Mutating a minibinder against a bacterial DUF4911 domain-containing protein

The surface that this binder covers on its target, a bacterial DUF4911 domain-containing protein, spans a group of helices and a neighboring strand. It offers a mix of hydrophobic side chains, charged side chains and exposed backbone. The binder is a helical miniprotein of 94 residues that meets this surface mainly with its third and fourth helices.

Target sequence: MKFLTTFKISKGFDGWLQLIDDLQPYMDKYGYKMLFASTNDDETVVYDLGEANDPDMAMKMLSEPDVINMRKEAGVDLESQEVLSTISKHKIW

Starting binder sequence: LELLSKGGKLTKKEKKLEKKYRKKAKKLEKVVEELKREVAAYTEEDRVNYLLAMSYKAGGAELQARALKAFLRRFAERHGLDMERVERLIREVD

Structure prediction before any mutation:
């Protein structure tokens, strides 16, 4: 299942990209894959497309205390996170 | 870099705040159940967003309560519910 997701960040996009690299072991464990990510001009908002083998496992990943703390420390505003839509098809040119 | 875990060791003040927000989170869950019955369809997006808000429990009850409030506002807006009523329901939890 694919999710189009948005959330606010306070430490810029490069800091968030480093977070995603650091989260790779958790993403592997829970079967989550980042397909693309993007940000606005002032780098205060992220829009991403992620894919989960099992949505319930993806939510378990986000429930991990270490993942919560890593995302907070990287500047993610956790309560701002919203799934805008489930996605059936995507294409990148 | 050091990661700090706070899950098992809280001060007396922090325990009191956690209990306070736990009660608020439970009341917010009941508001969700009430409003869920009032919409024509509870969508997959609604389900995933609710699970997301609930996933923050390990980050403390205050975070979960704030996430549940954000969910309720977005849910109400998506379904065209009366926002004045929804804000009143949220405020009454406090």
């Amino acid at each position: 299942m694919k999710f189009l997701t948005t959330f606010k960040i306070s430490k810029g996009f490069d800091g968030w990209l480093q977070l995603i690299d650091d989260l790779q072991p958790y993403m592997d464990k829970y079967g989550y894959k980042m397909l693309f990510a993007s940000t606005n001009d002032d780098e205060t908002v992220v829009y991403d497309l992620g894919e989960a083998n099992d949505p319930d496992m993806a939510m378990k990943m986000l429930s991990e205390p270490d993942v919560i703390n890593m995302r907070k420390e990287a500047g993610v505003d956790l309560e701002s996170q919203e799934v805008l839509s489930t996605i059936s098809k995507h294409k990148i040119w | 870099l050091e990661l700090l875990s706070k899950g098992g060791k809280l001060t007396k003040k922090e325990k009191k705040l956690e209990k306070k927000y736990r009660k608020k989170a439970k009341k917010l869950e009941k508001v969700v159940e009430e409003l869920k019955r009032e919409v024509a369809a509870y969508t997959e997006e609604d389900r995933v967003n609710y699970l997301l808000a609930m996933s923050y429990k390990a980050g403390g009850a205050e975070l979960q309560a704030r996430a549940l409030k954000a969910f309720l506002r977005r849910f109400a807006e998506r379904h065209g519910l009366d926002m004045e009523r929804v804000e009143r329901l949220i405020r009454e939890v406090d």

Every structure and outcome described here is a model's prediction, and none comes from an experiment. Each variant is made from the running best, initially the starting binder, and compared with it. All mutations are in the binder.

Leu52→Thr makes predicted binding about the same, so leucine stays. Leu52, on the binder's third helix, rests against the target's Met59 and Gln81. The smaller threonine reaches only Gln81, but the binder's Leu51 now touches target Met59, and its Ser55 touches target Leu62. These neighbors may make up for what threonine gives away.

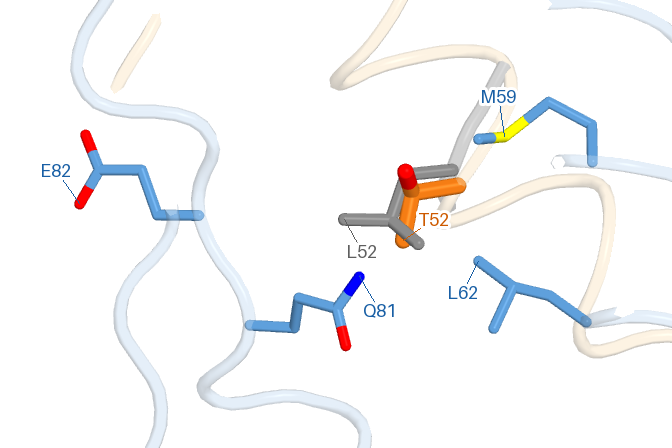
Leu52→Thr, with the old side chain in gray, the new one in orange, and target residues Met59, Leu62, Gln81 and Glu82 in blue. Only one of the repeated predictions is pictured each time, with dashes for its possible hydrogen bonds; the text follows the consensus of the predictions, so the two can differ.

Asn49→Tyr leaves the binder's modelled hold on the target far looser than that of the running best. Asn49, on the third helix, lies against the target's Val83 and hydrogen bonds to its backbone. With tyrosine, the binder cannot be placed reliably. A short amide is well suited to pairing with a strand's backbone, and a bulky ring probably cannot do the same job in that space.

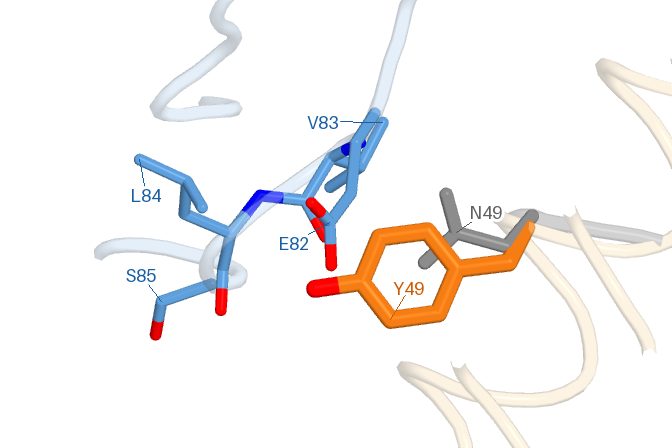
Asn49→Tyr, laid onto the earlier design's pose, beside target residues Glu82, Val83, Leu84 and Ser85.

Checked in silico, Leu52→Ile looks like a large upgrade, and it becomes the running best. Isoleucine keeps leucine's contacts with the target's Met59 and Gln81 and adds Leu62. Binder residues Leu51 and Ser55 gain the same contacts as in the threonine variant, while binder Val48 leaves target Val83 and binder Arg74 loses its hydrogen bond to the backbone of target Gln81. Isoleucine and threonine both branch close to the backbone, so the advantage plausibly comes from combining that shape with a larger, fully hydrophobic side chain.

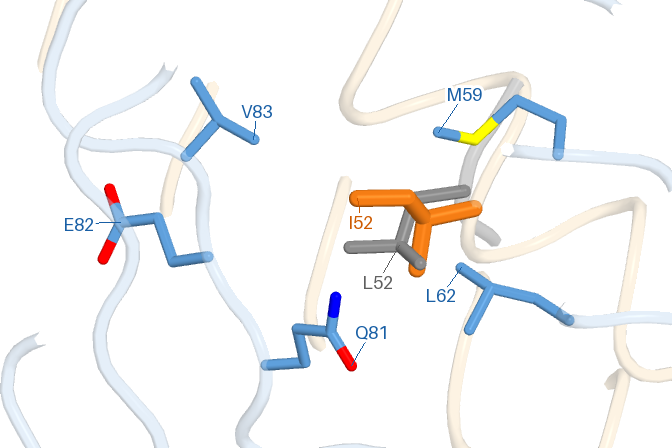
Leu52→Ile among target residues Met59, Leu62, Gln81, Glu82 and Val83.

The binder bearing Arg74→His is predicted to engage the target far less tightly than the running best does. Arg74 extends from the fourth helix to lie along the target's Glu82 and form a salt bridge with it. Histidine is shorter and mostly uncharged at neutral pH, so it is unlikely to keep that bridge, though the variant yields no trustworthy structure of the complex to confirm this.

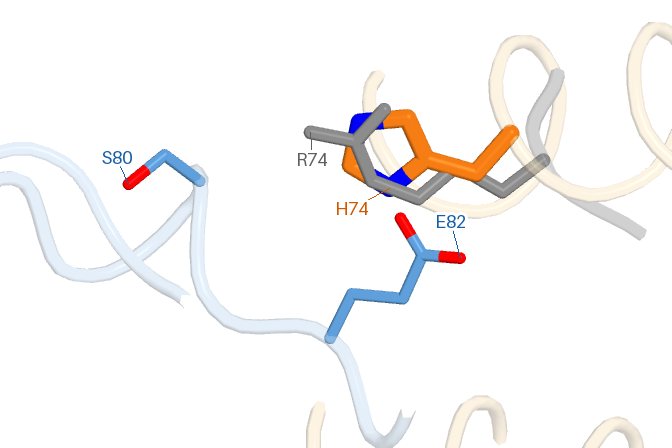
Arg74→His near the target's Ser80 and Glu82.

Glu44→Gly/Leu63→Asn greatly weakens computed binding to the target. Glu44, on the third helix, touches the target's Met1 and Thr86, and Leu63, on the fourth, sits against the target's Leu78. The variant's bound position is uncertain. Glycine tends to destabilize helices, and asparagine is a poor partner for a leucine, so either mutation could be responsible.

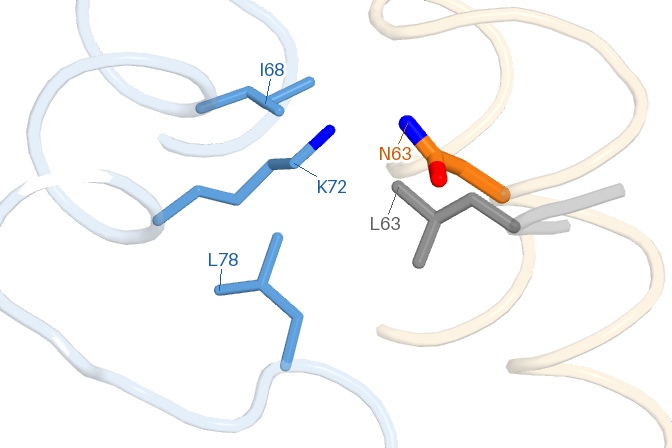
Leu63→Asn with target residues Ile68, Lys72 and Leu78.

Leu51→Met/Arg78→Val probably makes predicted binding weaker, and the pair is set aside. On the third helix, methionine meets the target's Met59 just as leucine does. On the fourth, Arg78 hydrogen bonds to the backbone of target Leu84, whereas valine finds no lasting contact. Binder Val48 regains target Val83, but binder Glu45 no longer leans on target Thr86, and the salt bridge from binder Arg47 to target Asp56 disappears. The contacts point toward the loss of arginine as the cost, without proving it.

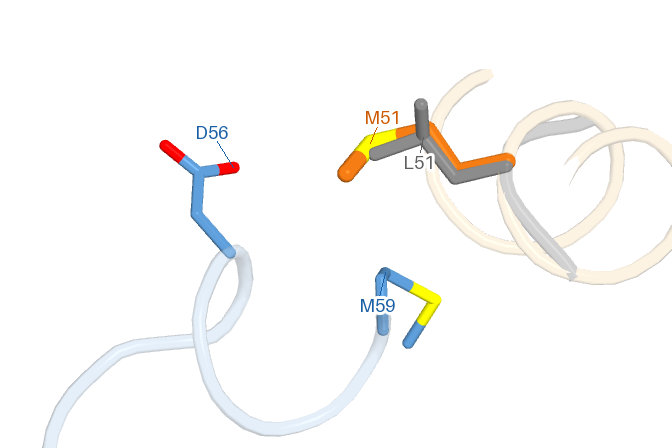
Leu51→Met beside the target's Asp56 and Met59.

Ala58→Ser/Leu63→Asp leaves the predicted hold on the target much looser. Serine, on the third helix, keeps alanine's contact with target Pro65 and adds a hydrogen bond to the backbone of target Ser63. Aspartate gives up leucine's packing against target Leu78 for a salt bridge with target Lys72. New polar contacts do not guarantee improvement: polar groups must shed water to form them, and here they may not repay the lost hydrophobic contact.

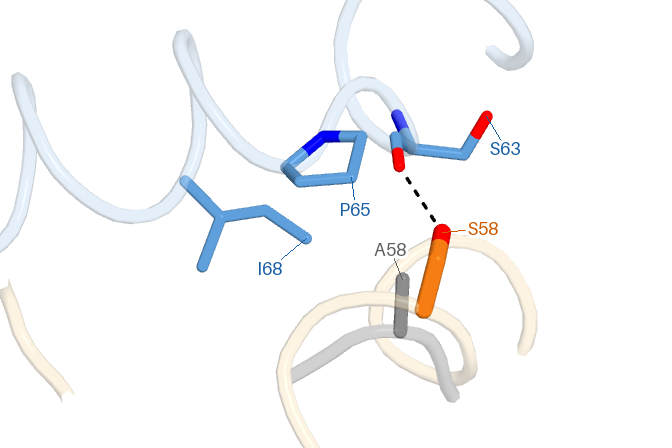
Ala58→Ser with target residues Ser63, Pro65 and Ile68.

In silico, Lys6→Asn/Ala67→Ile looks like a large downgrade. Lys6, on the first helix, only grazes the target's Asn69, and asparagine makes no persistent contact. On the fourth helix, Ala67 brushes target Glu79, while isoleucine presses against both Leu78 and Glu79. Binder Tyr56 also gains target Ile68, but the binder's Glu45 and Ser55 lose packing against target Thr86 and Ser63, respectively, and its Arg47 loses the bridge to target Asp56. The extra bulk may shift the whole binder, although the two mutations are not tested apart.

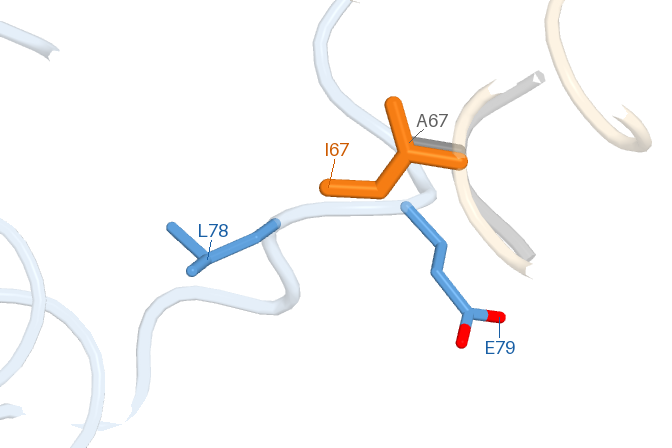
Ala67→Ile next to the target's Leu78 and Glu79.

The binder bearing Arg78→Asn is expected to engage the target much less tightly than the running best does. No dependable arrangement of the complex emerges, but asparagine is presumably too short to reach the backbone of target Leu84 as arginine does. This single mutation supports the suspicion that losing Arg78 also hurts the variant with valine there.

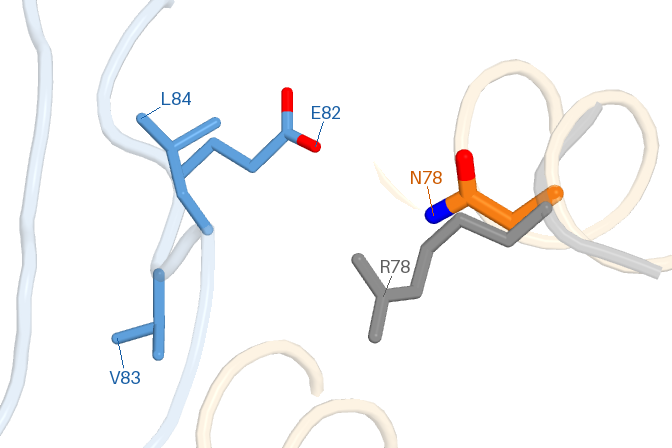
Arg78→Asn with target residues Glu82, Val83 and Leu84.

Asn49→His/Ala58→Leu sharply weakens modelled binding. In the running best, Asn49 bonds to the backbone of target Val83 and Ala58 sits against target Pro65. Both replacements are larger, and the model cannot settle on a position for the binder. As with tyrosine, a ring at position 49 may disrupt the backbone pairing, though crowding by leucine could contribute.

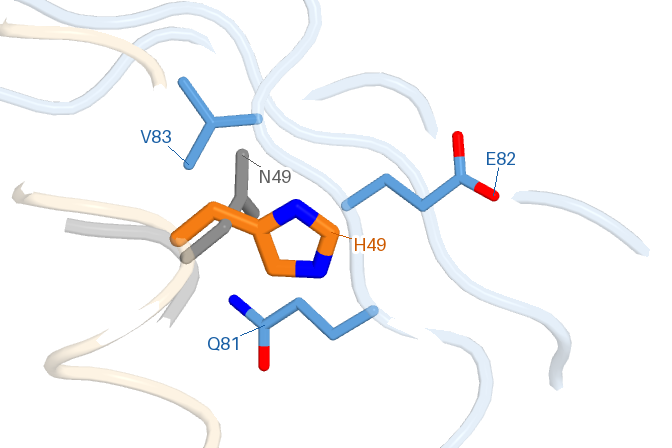
Asn49→His beside target residues Gln81, Glu82 and Val83.

Glu2→Ser/Glu45→Arg makes predicted binding stronger, and both mutations join Ile52 in the running best. Position 2 lies in a loop and has no stable contact with the target in either form. On the third helix, Glu45 lies against the target's Ser85 and Thr86 and hydrogen bonds to the latter. Arginine instead forms a salt bridge with target Glu82, hydrogen bonds to the backbone of Val83 and Leu84, and rests on Leu84. It is the likelier source of the gain, since a positive hydrogen bond donor suits a strand bearing an acidic side chain and exposed carbonyls.

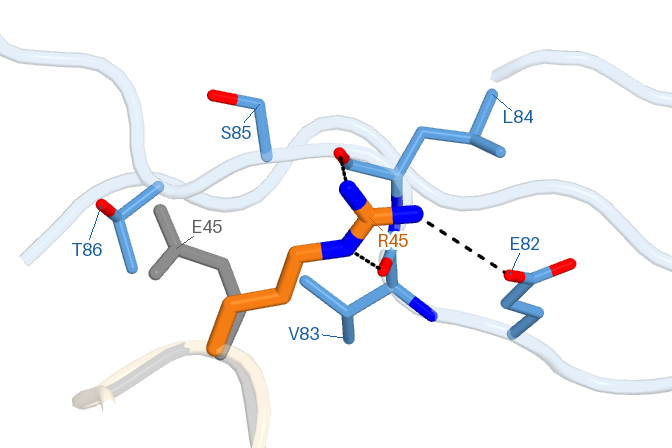
Glu45→Arg along the target strand from Glu82 to Thr86.

Arg45→Gln/Ile52→Ser leaves the computed hold looser than that of the running best. Glutamine keeps the backbone hydrogen bonds to the target's Val83 and Leu84, but loses the bridge to Glu82 and the packing against Leu84. Serine still touches target Met59, drops Leu62, and hydrogen bonds to Gln81, which loses its bond to binder Tyr56. Both a charge and some hydrophobic surface are removed, and either loss could matter.

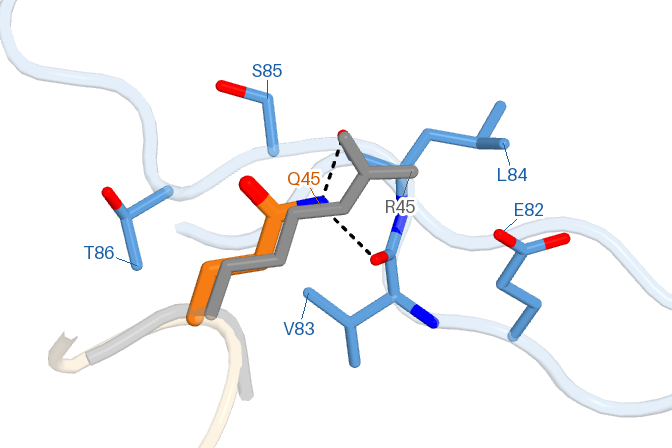
Arg45→Gln with target residues Glu82, Val83, Leu84, Ser85 and Thr86.

Checked in silico, Val48→Leu/Leu51→Met looks like an upgrade, and both third-helix mutations are carried forward. Val48 touches the target's Phe3, whereas the longer leucine meets Met59 and Val83. Met51 keeps leucine's contact with target Met59 and extends to Asp56. Binder Arg45 also settles against target Val83, while binder Tyr56 loses its hydrogen bond to target Gln81. Fuller packing around target Met59 is a reasonable explanation. Met51 also appears in the probably weaker variant with Arg78→Val, which shows why a mutation should not be judged from one pairing.

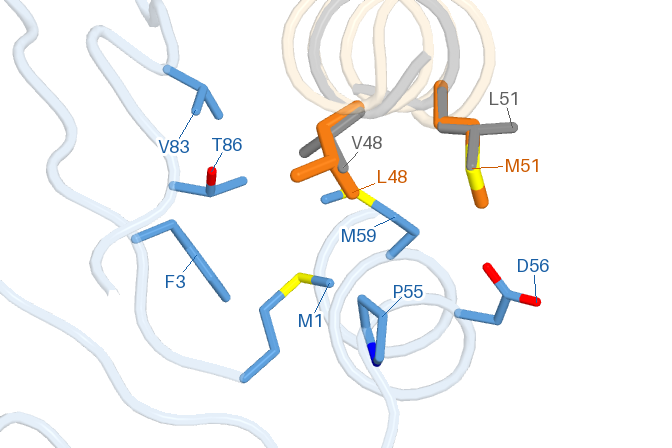
Val48→Leu/Leu51→Met among target residues including Phe3, Asp56, Met59 and Val83.

The binder bearing Ile52→Met/Tyr56→Leu is predicted to engage the target about as tightly as the running best, which is retained. In the current complex, Ile52 touches the target's Met59 and Gln81, and methionine adds Leu62, Glu82 and Val83. One helical turn along, leucine keeps tyrosine's packing against target Leu78 but cannot hydrogen bond to its backbone. Binder Arg78 gains a salt bridge with target Glu82, and binder Arg45 stops resting on target Val83. Gains and losses may cancel, or each may simply be small.

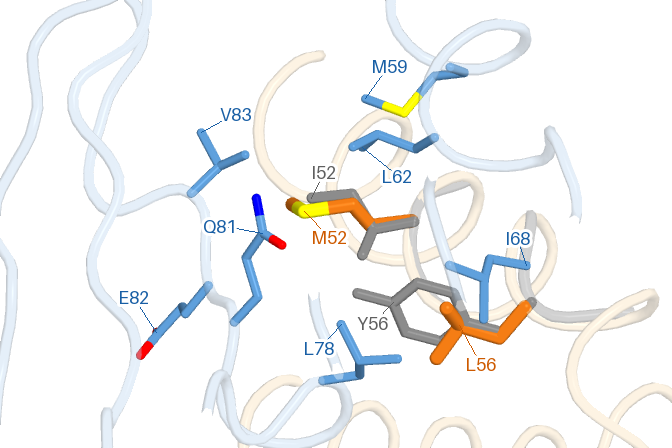
Ile52→Met/Tyr56→Leu with target residues including Met59, Leu62, Leu78 and Gln81.

Lys6→Met/Leu63→Phe weakens predicted binding to the target. Methionine loses lysine's faint contact with target Asn69. Phenylalanine keeps leucine's contact with target Leu78 and spreads onto Lys72 and Glu79, but the salt bridge between binder Arg74 and target Glu82 is lost. The larger ring may nudge the fourth helix, gaining local contact at the expense of an interaction farther along.

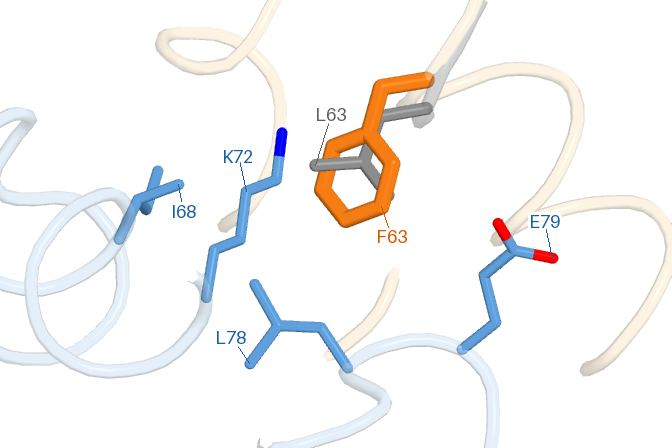
Leu63→Phe beside target residues Ile68, Lys72, Leu78 and Glu79.

Leu48→His/Asn49→Lys makes modelled binding far weaker. In the running best, Leu48 lies against the target's Met59 and Val83, and Asn49 holds the Val83 backbone. The variant's placement is too uncertain to read contacts from. Histidine probably suits the hydrophobic patch poorly, and a long, charged lysine is unlikely to reproduce the geometry of asparagine's amide.

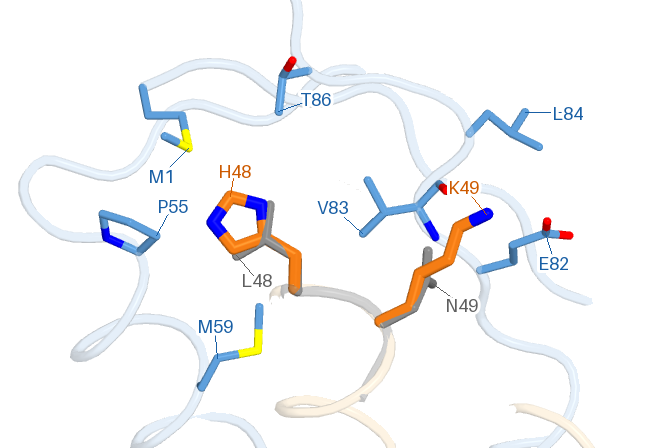
Leu48→His/Asn49→Lys, laid onto the earlier design's pose, near target residues including Met59, Glu82, Val83 and Leu84.

In silico, Tyr56→Val looks like a wash, and tyrosine stays. Valine still meets the target's Leu78 but loses the hydrogen bond to its backbone. The binder's Arg45 and Ser55 also lose packing against target Val83 and Ser63, respectively. Together with the variant carrying leucine here, this suggests that a hydrophobic contact is enough at position 56, and that the ring and hydroxyl add little.

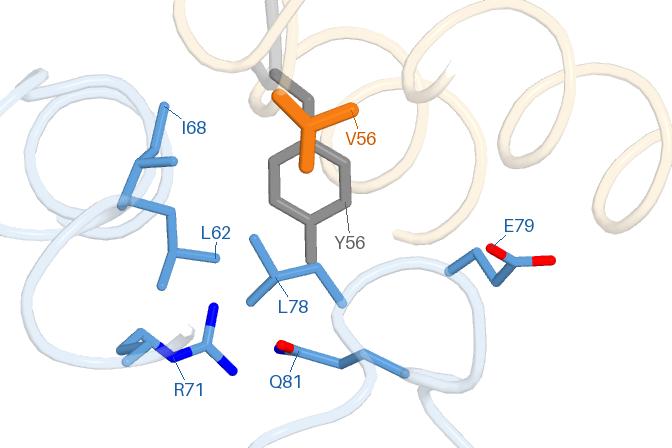
Tyr56→Val among target residues including Leu62, Ile68, Leu78 and Gln81.

The best design overall carries Glu2→Ser/Glu45→Arg/Val48→Leu/Leu51→Met/Leu52→Ile. It is predicted to bind far better than the starting binder, and its interface is modelled with confidence.

Final binder sequence: LSLLSKGGKLTKKEKKLEKKYRKKAKKLEKVVEELKREVAAYTERDRLNYMIAMSYKAGGAELQARALKAFLRRFAERHGLDMERVERLIREVD

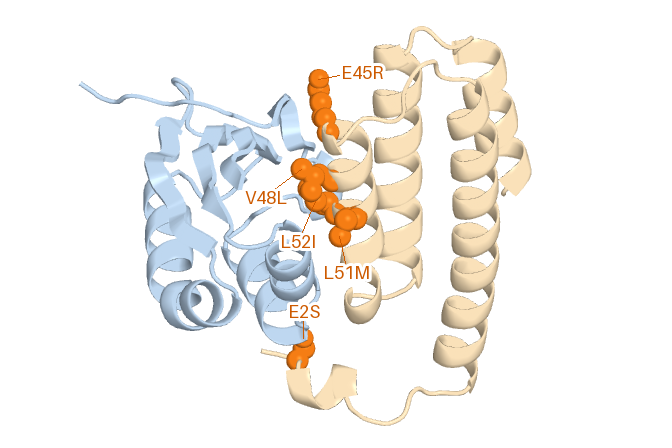
The whole final complex, with the target in pale blue, the binder in pale orange, and the side chains that differ from the start as orange spheres.

Along the target strand from Glu82 to Leu84, the predictions favor hydrogen bond donors and positive charge: asparagine at binder position 49 and arginine at 45 and 74. They also favor keeping the binder's Arg78, although it is not among the steady contacts of the final complex. Around the target's Met59, they favor hydrophobic side chains, most clearly isoleucine at binder position 52, along with leucine at 48 and methionine at 51 as a pair. Against the target's Leu78, they favor leucine at binder position 63, while position 56 accepts tyrosine or a smaller hydrophobic residue.

The predictions argue against rings or lysine at binder position 49 and against shortening the arginines at 74 and 78. On the weaker evidence of paired mutations, they also disfavor polar or aromatic residues at 63, extra bulk at 67 and glycine at 44. Overall, they favor filling out the hydrophobic contact with the target's helices while keeping the polar contacts with its strand.